Designing an antibody against a bacterial ABM domain-containing protein

Target, an ABM domain-containing protein: MPITRFIYITIDPADVDKAVDIWKKECGPLMIQQKGCISERLLRSRDAHEFISCSEWDSEADIEMYAHSDAHAEIVRHTRRLKGAKAEVKLYEAVT

Starting antibody, with VH and VL each numbered sequentially: VH: EVKLEESGGGLVQPGGSMKLSCVASRFAAKWLTFNWVRQSPEKGLEWVAQIRTKIFGYATHYAESVKGRFTISRDDSKSSVYLQMNNLRAEDTGIYYCTGFSSVNWGQGTLVTVSA VL: DIVMTQAAPSVPVTPGESVSISCRSSKSLDEDIDYSFLYWFLQRPGQSPQLLIYRVSKRASGVPDRFSGSGSGTAFTLRISRVEAEDVGVYYCMQQEHYPYTFGAGTKLELK

Co-folded model of the target and the binder:
Amino acid sequence: MPITRFIYITIDPADVDKAVDIWKKECGPLMIQQKGCISERLLRSRDAHEFISCSEWDSEADIEMYAHSDAHAEIVRHTRRLKGAKAEVKLYEAVT
Amino acid sequence: EVKLEESGGGLVQPGGSMKLSCVASRFAAKWLTFNWVRQSPEKGLEWVAQIRTKIFGYATHYAESVKGRFTISRDDSKSSVYLQMNNLRAEDTGIYYCTGFSSVNWGQGTLVTVSA
Amino acid sequence: DIVMTQAAPSVPVTPGESVSISCRSSKSLDEDIDYSFLYWFLQRPGQSPQLLIYRVSKRASGVPDRFSGSGSGTAFTLRISRVEAEDVGVYYCMQQEHYPYTFGAGTKLELK
């Protein structure tokens, strides 16, 4: 059963362009190459300094493997440059 | 679950050579960064070497104590990781574990004894 | 090299007690708790080490919630509430922030 993973990200307004750049150049390309990652996108709020990282995965087990992977570690190292950022992760399964 | 199994340990004289192998189950190996970690009474747990995945160019890293003497390698088609150990010293004695930090398990270890 | 220090070589406990195990690094690992690459392992007698906690506070799959990690910078703590007989073994901290990766010397948890 595919799992949709949302990361809800709140960020300092001054870092918005930096965050988009880091994701486009560093984070997204690593994530899409991981076992079981079907798709990924970064969504920007039209009204607030918030983002949603939206990714689809073949299974929760693949997400678990990713959490321990080199790729995830590198993504964490890149996102540290976004000081003050807060993130919340939620997992969903499609019911339709 | 990925399972790891080490082999190739044994007794060797100082200055000798030995090659350790680690087999990963279920063709999971290509997705994992692998490390060798050794354990001895004198030094406890000691990280020895790492080899990264294809995405990272199979980059390797070594503890200073083994640089130039040990070589880590992998063959993803055989789900295997290797540690070639040359010019062995007494302080290389220990149990050698193959680990994937993207997995929940360590191997069971293989004993290497370097003794005159 | 970053030296990881576990000051207590052993900690005796009574089943049902709570205990804390400390680990200190010789350099700051990062002040942001979510980004520090600080790990905890348990090695039970006769077994290989197993992962308990990754990145300071996140439990590995299958690890009971009575295990928790905390800390930042140079000071880190593993807490075990309601210790059980199966918790006996040696607890190691490890940093993966900078090569070479380094472990603490271990803290042995012993039942009284």

All structures and effects described here come from computation, and none has been measured experimentally.

1. Q: What does VH Arg52Ile + VL Arg55Pro do to the starting design, our first baseline? A: Predicted affinity is far lower, and the variant cannot be placed reliably on the target. In CDR-H2, Arg52 forms salt bridges with target Asp70 and Glu74, which uncharged isoleucine cannot do. Arg55, in CDR-L2, only grazes target His72 and Val76, though proline could distort its loop.

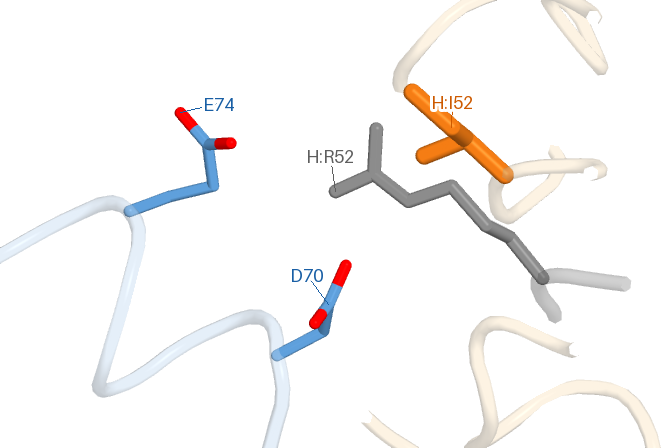
VH Arg52Ile beside target Asp70 and Glu74, with the old side chain gray, the new one orange and target residues blue. These views use one predicted model apiece and draw its polar contacts as dashes; some don't hold up in repeat predictions, and the text doesn't count them.

2. Q: How does VH Leu32Tyr + VL Asp30Gly + VL Tyr54Arg fare? A: It has much lower predicted affinity and no dependable pose. Glycine removes the salt bridge from CDR-L1 Asp30 to target Arg80, while arginine replaces a framework ring resting against target His68. Leu32 has no stable target contact to lose. Any of the three could contribute.

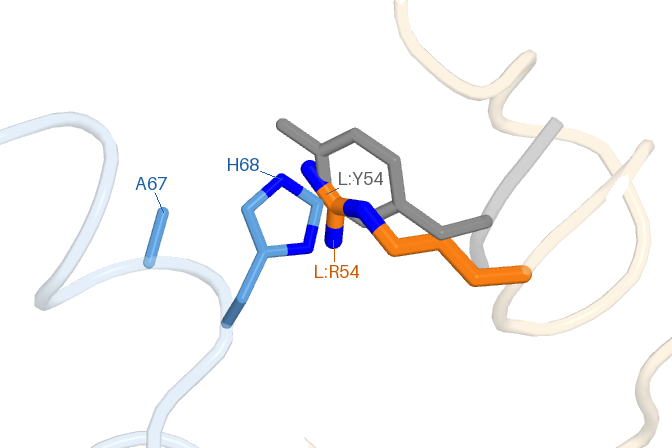
VL Tyr54Arg with target Ala67 and His68.

3. Q: What about VL Tyr35Gln + VL Phe37Thr + VL Ser61Tyr? A: Predicted affinity falls sharply, and the binding position is uncertain. The CDR-L1 rings of Tyr35 and Phe37 together cover a helical patch of target Ala73, Val76, Arg77 and Arg80, which smaller polar residues probably cover poorly. Tyr61 adds bulk where serine just brushes target Glu64.

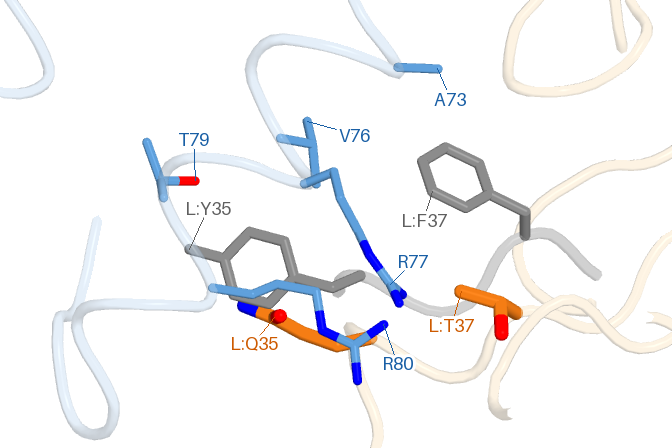
VL Tyr35Gln + VL Phe37Thr with target Ala73, Val76, Arg77, Thr79 and Arg80.

4. Q: What follows from VH Ile55Leu + VL Tyr35Ile? A: Predicted affinity is higher, and this becomes the baseline. In CDR-H2, residue 55 shifts from target Gln33 to Leu30, a more natural hydrophobic partner. Ile35 still lies against target Val76 and Arg80 despite losing a backbone hydrogen bond, so a ring seems unnecessary here. VL Asp32 also gains a salt bridge to target Lys83, and VL Arg55 a hydrogen bond to target His72.

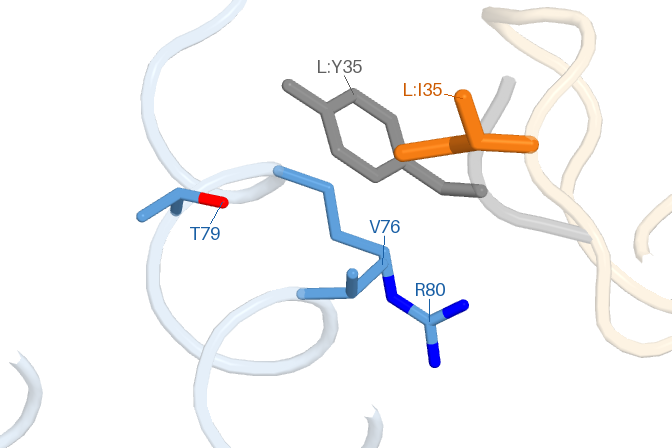
VL Tyr35Ile with target Val76, Thr79 and Arg80.

5. Q: What happens with VH Phe101Asn + VL Ile33Pro? A: The pair gives higher predicted affinity and is carried forward. In CDR-H3, Phe101 touches target Met65, His68 and Ser69, whereas asparagine keeps only His68. Pro33 gives up contact with target Arg80, and the VL Asp32 salt bridge disappears. These losses do not explain the gain, though proline might stiffen CDR-L1 usefully.

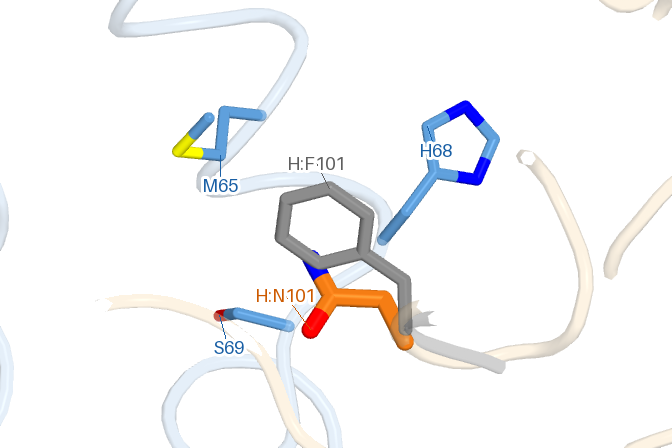
VH Phe101Asn with target Met65, His68 and Ser69.

6. Q: Where does VL Pro33Leu + VL Glu97Asp lead? A: To lower predicted affinity, so the baseline stays. Leu33 restores packing against target Arg80. In CDR-L3, however, Glu97 forms salt bridges with target Arg77 and Arg80, plus a backbone hydrogen bond to Arg77, and aspartate retains only the Arg80 bridge. It has the same charge but apparently too little reach.

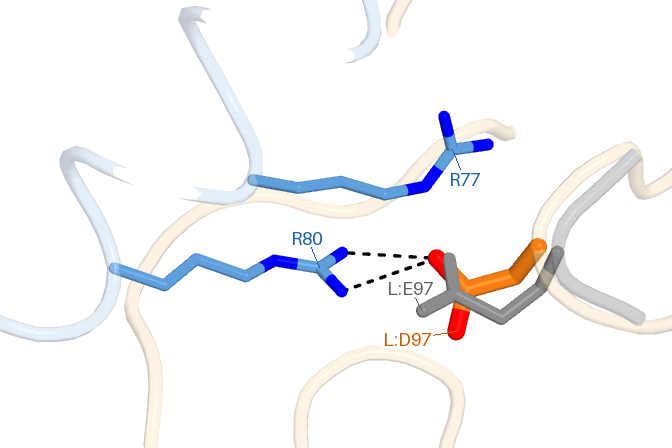
VL Glu97Asp with target Arg77 and Arg80.

7. Q: How does VH Arg52His + VL Asp30Tyr + VL Glu97Asp compare? A: Its predicted affinity is lower than the baseline's. His52 touches and hydrogen-bonds to target Asp70, and Tyr30 lies against target Arg80 and bonds to its backbone, but both replace salt bridges. Asp97 again misses target Arg77. New contacts from VH Asn101 to target Met65 and Ser69 seem not to offset the lost charge pairing.

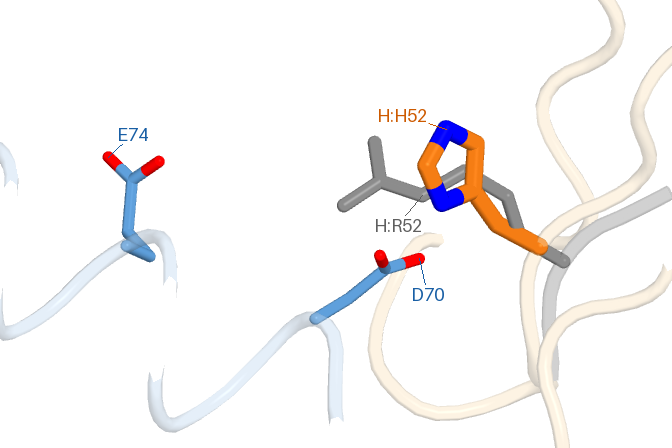
VH Arg52His with target Asp70 and Glu74.

8. Q: What comes of VH Arg52Tyr + VL Asp30Val + VL Ser61His? A: Predicted affinity is lower. Tyr52 rests against target Asp70 with no positive charge to offer it, and Val30 scarcely reaches target Arg80. His61 makes fuller contact with target Glu64, but that probably cannot repay the missing salt bridges.

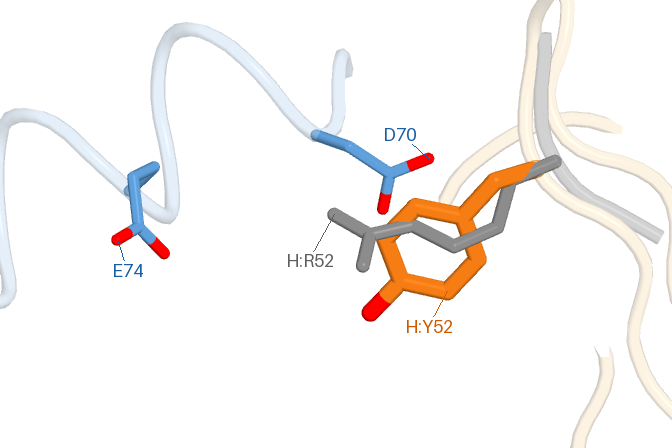
VH Arg52Tyr with target Asp70 and Glu74.

9. Q: And VL Phe37Trp + VL Ser61Tyr? A: This pair lowers predicted affinity. Trp37 keeps target Ala73 and Val76 but loses Arg77. Tyr61 settles against target Glu64, and VH Val2 and Phe27 gain contacts, yet polar links vanish from VH Arg52 to target Glu74, VL Arg55 to target His72 and VL Gln96 to target Arg77. The larger rings may nudge the antibody out of position.

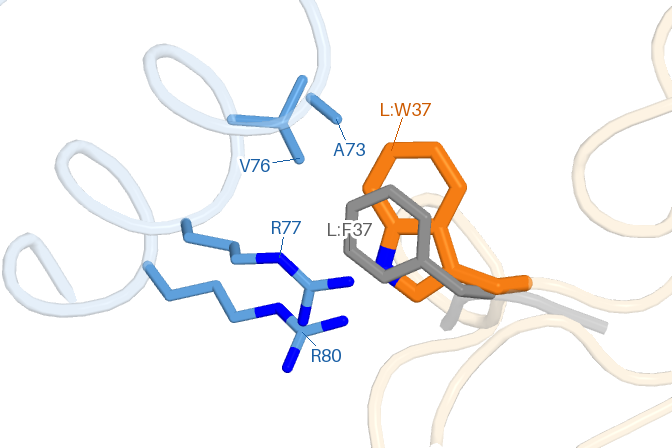
VL Phe37Trp with target Ala73, Val76, Arg77 and Arg80.

10. Q: What is the effect of VH Phe27Tyr + VH Ala28Pro + VL Asp32Thr? A: Higher affinity is predicted, making this the new baseline. None of the old residues holds a stable target contact. Now, in CDR-H1, Tyr27 lies against target Lys35 and Met65, and Pro28 against Lys35. Thr32 skims target Arg80, and VL Ser61 gains a hydrogen bond to target Glu64. The wider CDR-H1 footprint is a plausible cause, though no substitution is tested alone.

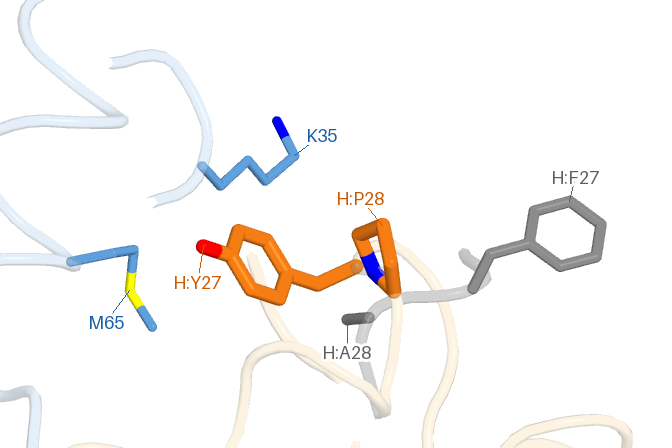
VH Phe27Tyr + VH Ala28Pro with target Lys35 and Met65, the old binder overlaid on the new pose.

11. Q: What does VH Trp31Thr + VH Arg52Asn + VH Asn101Leu bring? A: Far lower predicted affinity, with no trustworthy pose. Threonine is too small to reproduce the broad contact of CDR-H1 Trp31 with target loop residues Gln34 and Lys35. Asn52 cannot form a salt bridge with target Asp70, and Leu101 replaces a polar neighbour of target His68. Their separate costs are unknown.

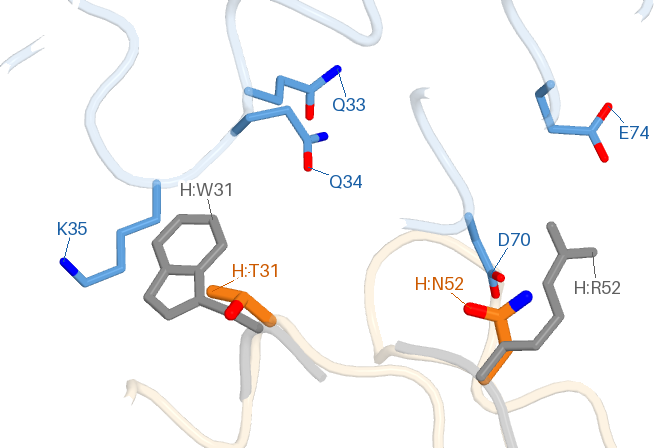
VH Trp31Thr + VH Arg52Asn with target Gln33, Gln34, Lys35, Asp70 and Glu74, the variant overlaid on the earlier design's pose.

12. Q: How does the design respond to VH Tyr27Phe + VH Ser102Gly + VL Glu97Asp? A: Predicted affinity ends up lower. Phe27 preserves the contacts with target Lys35 and Met65, so the likelier costs lie elsewhere. In CDR-H3, Ser102 hydrogen-bonds to the backbone of target His68 through both backbone and side chain, while glycine hardly meets that residue. Asp97 once more loses target Arg77.

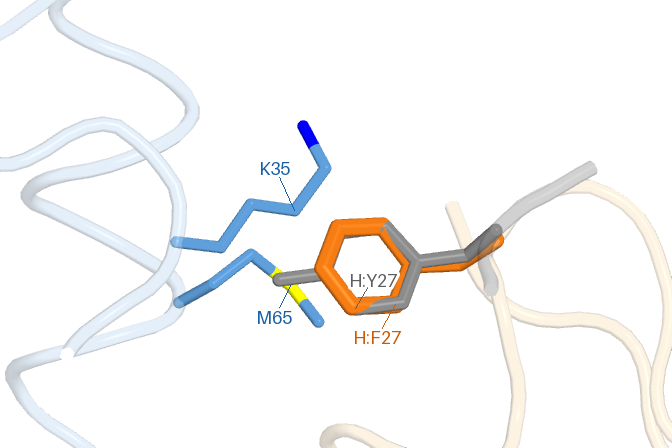
VH Tyr27Phe with target Lys35 and Met65.

13. Q: What changes with VH Lys30Ser + VH Val104Ala? A: The variant is predicted to have lower affinity. Neither residue at position 30 makes lasting target contact. In CDR-H3, Ala104 still touches target His68, though with less hydrophobic surface than valine. VH Leu55 loses target Leu30, while VH Asn101 gains target Met65 and Ser69. These mixed changes offer no clear explanation.

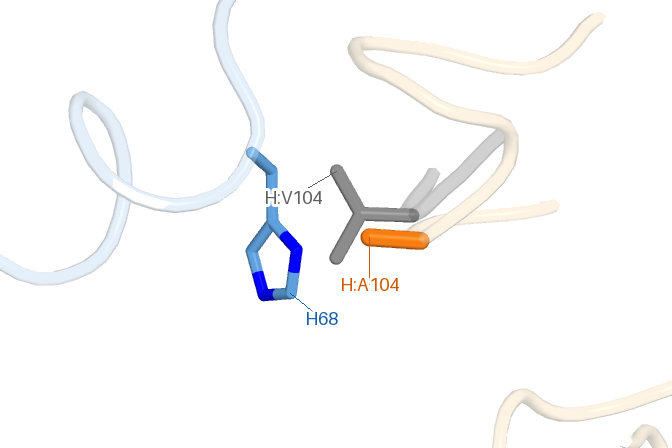
VH Val104Ala with target His68.

14. Q: How does VL Ile35Thr + VL Phe37Ile turn out? A: Predicted affinity is lower here. Thr35 stays against target Arg80 and adds a backbone hydrogen bond. Ile37, though, only grazes the helical patch that phenylalanine covers, suggesting that it needs a flat ring. Hydrogen bonds are also lost between the backbones of VH Ser102 and target His68, and from VL Ser61 to target Glu64.

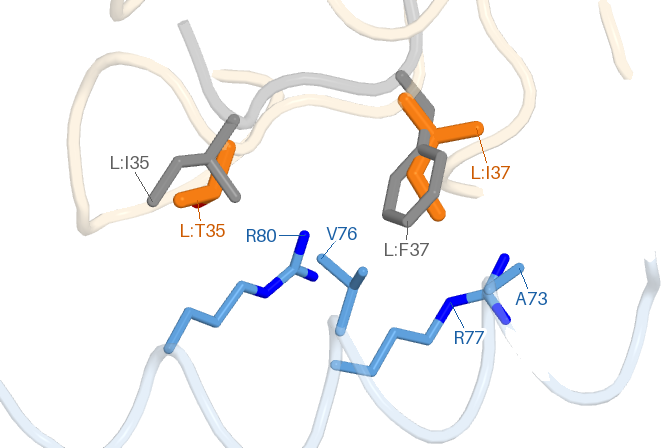
VL Ile35Thr + VL Phe37Ile with target Ala73, Val76, Arg77 and Arg80.

15. Q: What results from VL Asp30Pro + VL Glu31Asp? A: Predicted affinity is essentially unchanged, and the baseline stays. Pro30 keeps contact with target Arg80 without the salt bridge, and Asp31 just brushes it. VL Thr32 gains packing and a backbone hydrogen bond to Arg80, and VL Pro33 reaches target Thr79, while VL Phe37 loses Arg80 and VL Ser61 its hydrogen bond. The exchanges appear to cancel, so the Asp30 bridge looks replaceable.

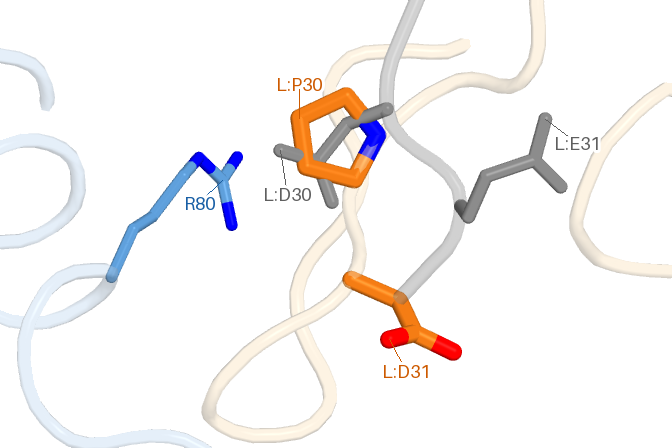
VL Asp30Pro + VL Glu31Asp with target Arg80.

The best design is that of trial 10, with a confidently modelled interface and far higher predicted affinity than the start. It carries VH Phe27Tyr + Ala28Pro + Ile55Leu + Phe101Asn and VL Asp32Thr + Ile33Pro + Tyr35Ile.

Final sequences: VH: EVKLEESGGGLVQPGGSMKLSCVASRYPAKWLTFNWVRQSPEKGLEWVAQIRTKLFGYATHYAESVKGRFTISRDDSKSSVYLQMNNLRAEDTGIYYCTGNSSVNWGQGTLVTVSA VL: DIVMTQAAPSVPVTPGESVSISCRSSKSLDETPDISFLYWFLQRPGQSPQLLIYRVSKRASGVPDRFSGSGSGTAFTLRISRVEAEDVGVYYCMQQEHYPYTFGAGTKLELK

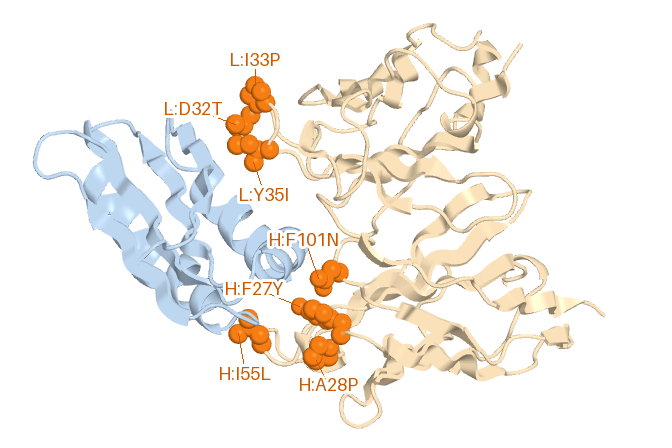
The final complex, with the target pale blue, the binder pale orange and side chains that differ from the start as orange spheres.

What does this target want? Every trial combines substitutions, so individual preferences are inferences. The predictions favor long, complementary charges: VH Arg52 facing target Asp70, and VL Glu97 spanning target Arg77 and Arg80. Along that same helical stretch, they favor phenylalanine at VL 37 and a hydrophobic residue such as isoleucine at VL 35.

Target His68 is surrounded by VH Asn101, Ser102 and Val104 and VL Tyr54, a mix of hydrogen bonding and packing. VH Tyr27, Pro28 and Trp31 present rings to target Lys35 and its surroundings, while VH Leu55 and Phe56 give target Leu30 hydrophobic partners.

The predictions argue against replacing VH Arg52, shortening VL Glu97, resizing VL Phe37, trimming VH Trp31, Ser102 or Val104, and putting a bulky ring at VL 61.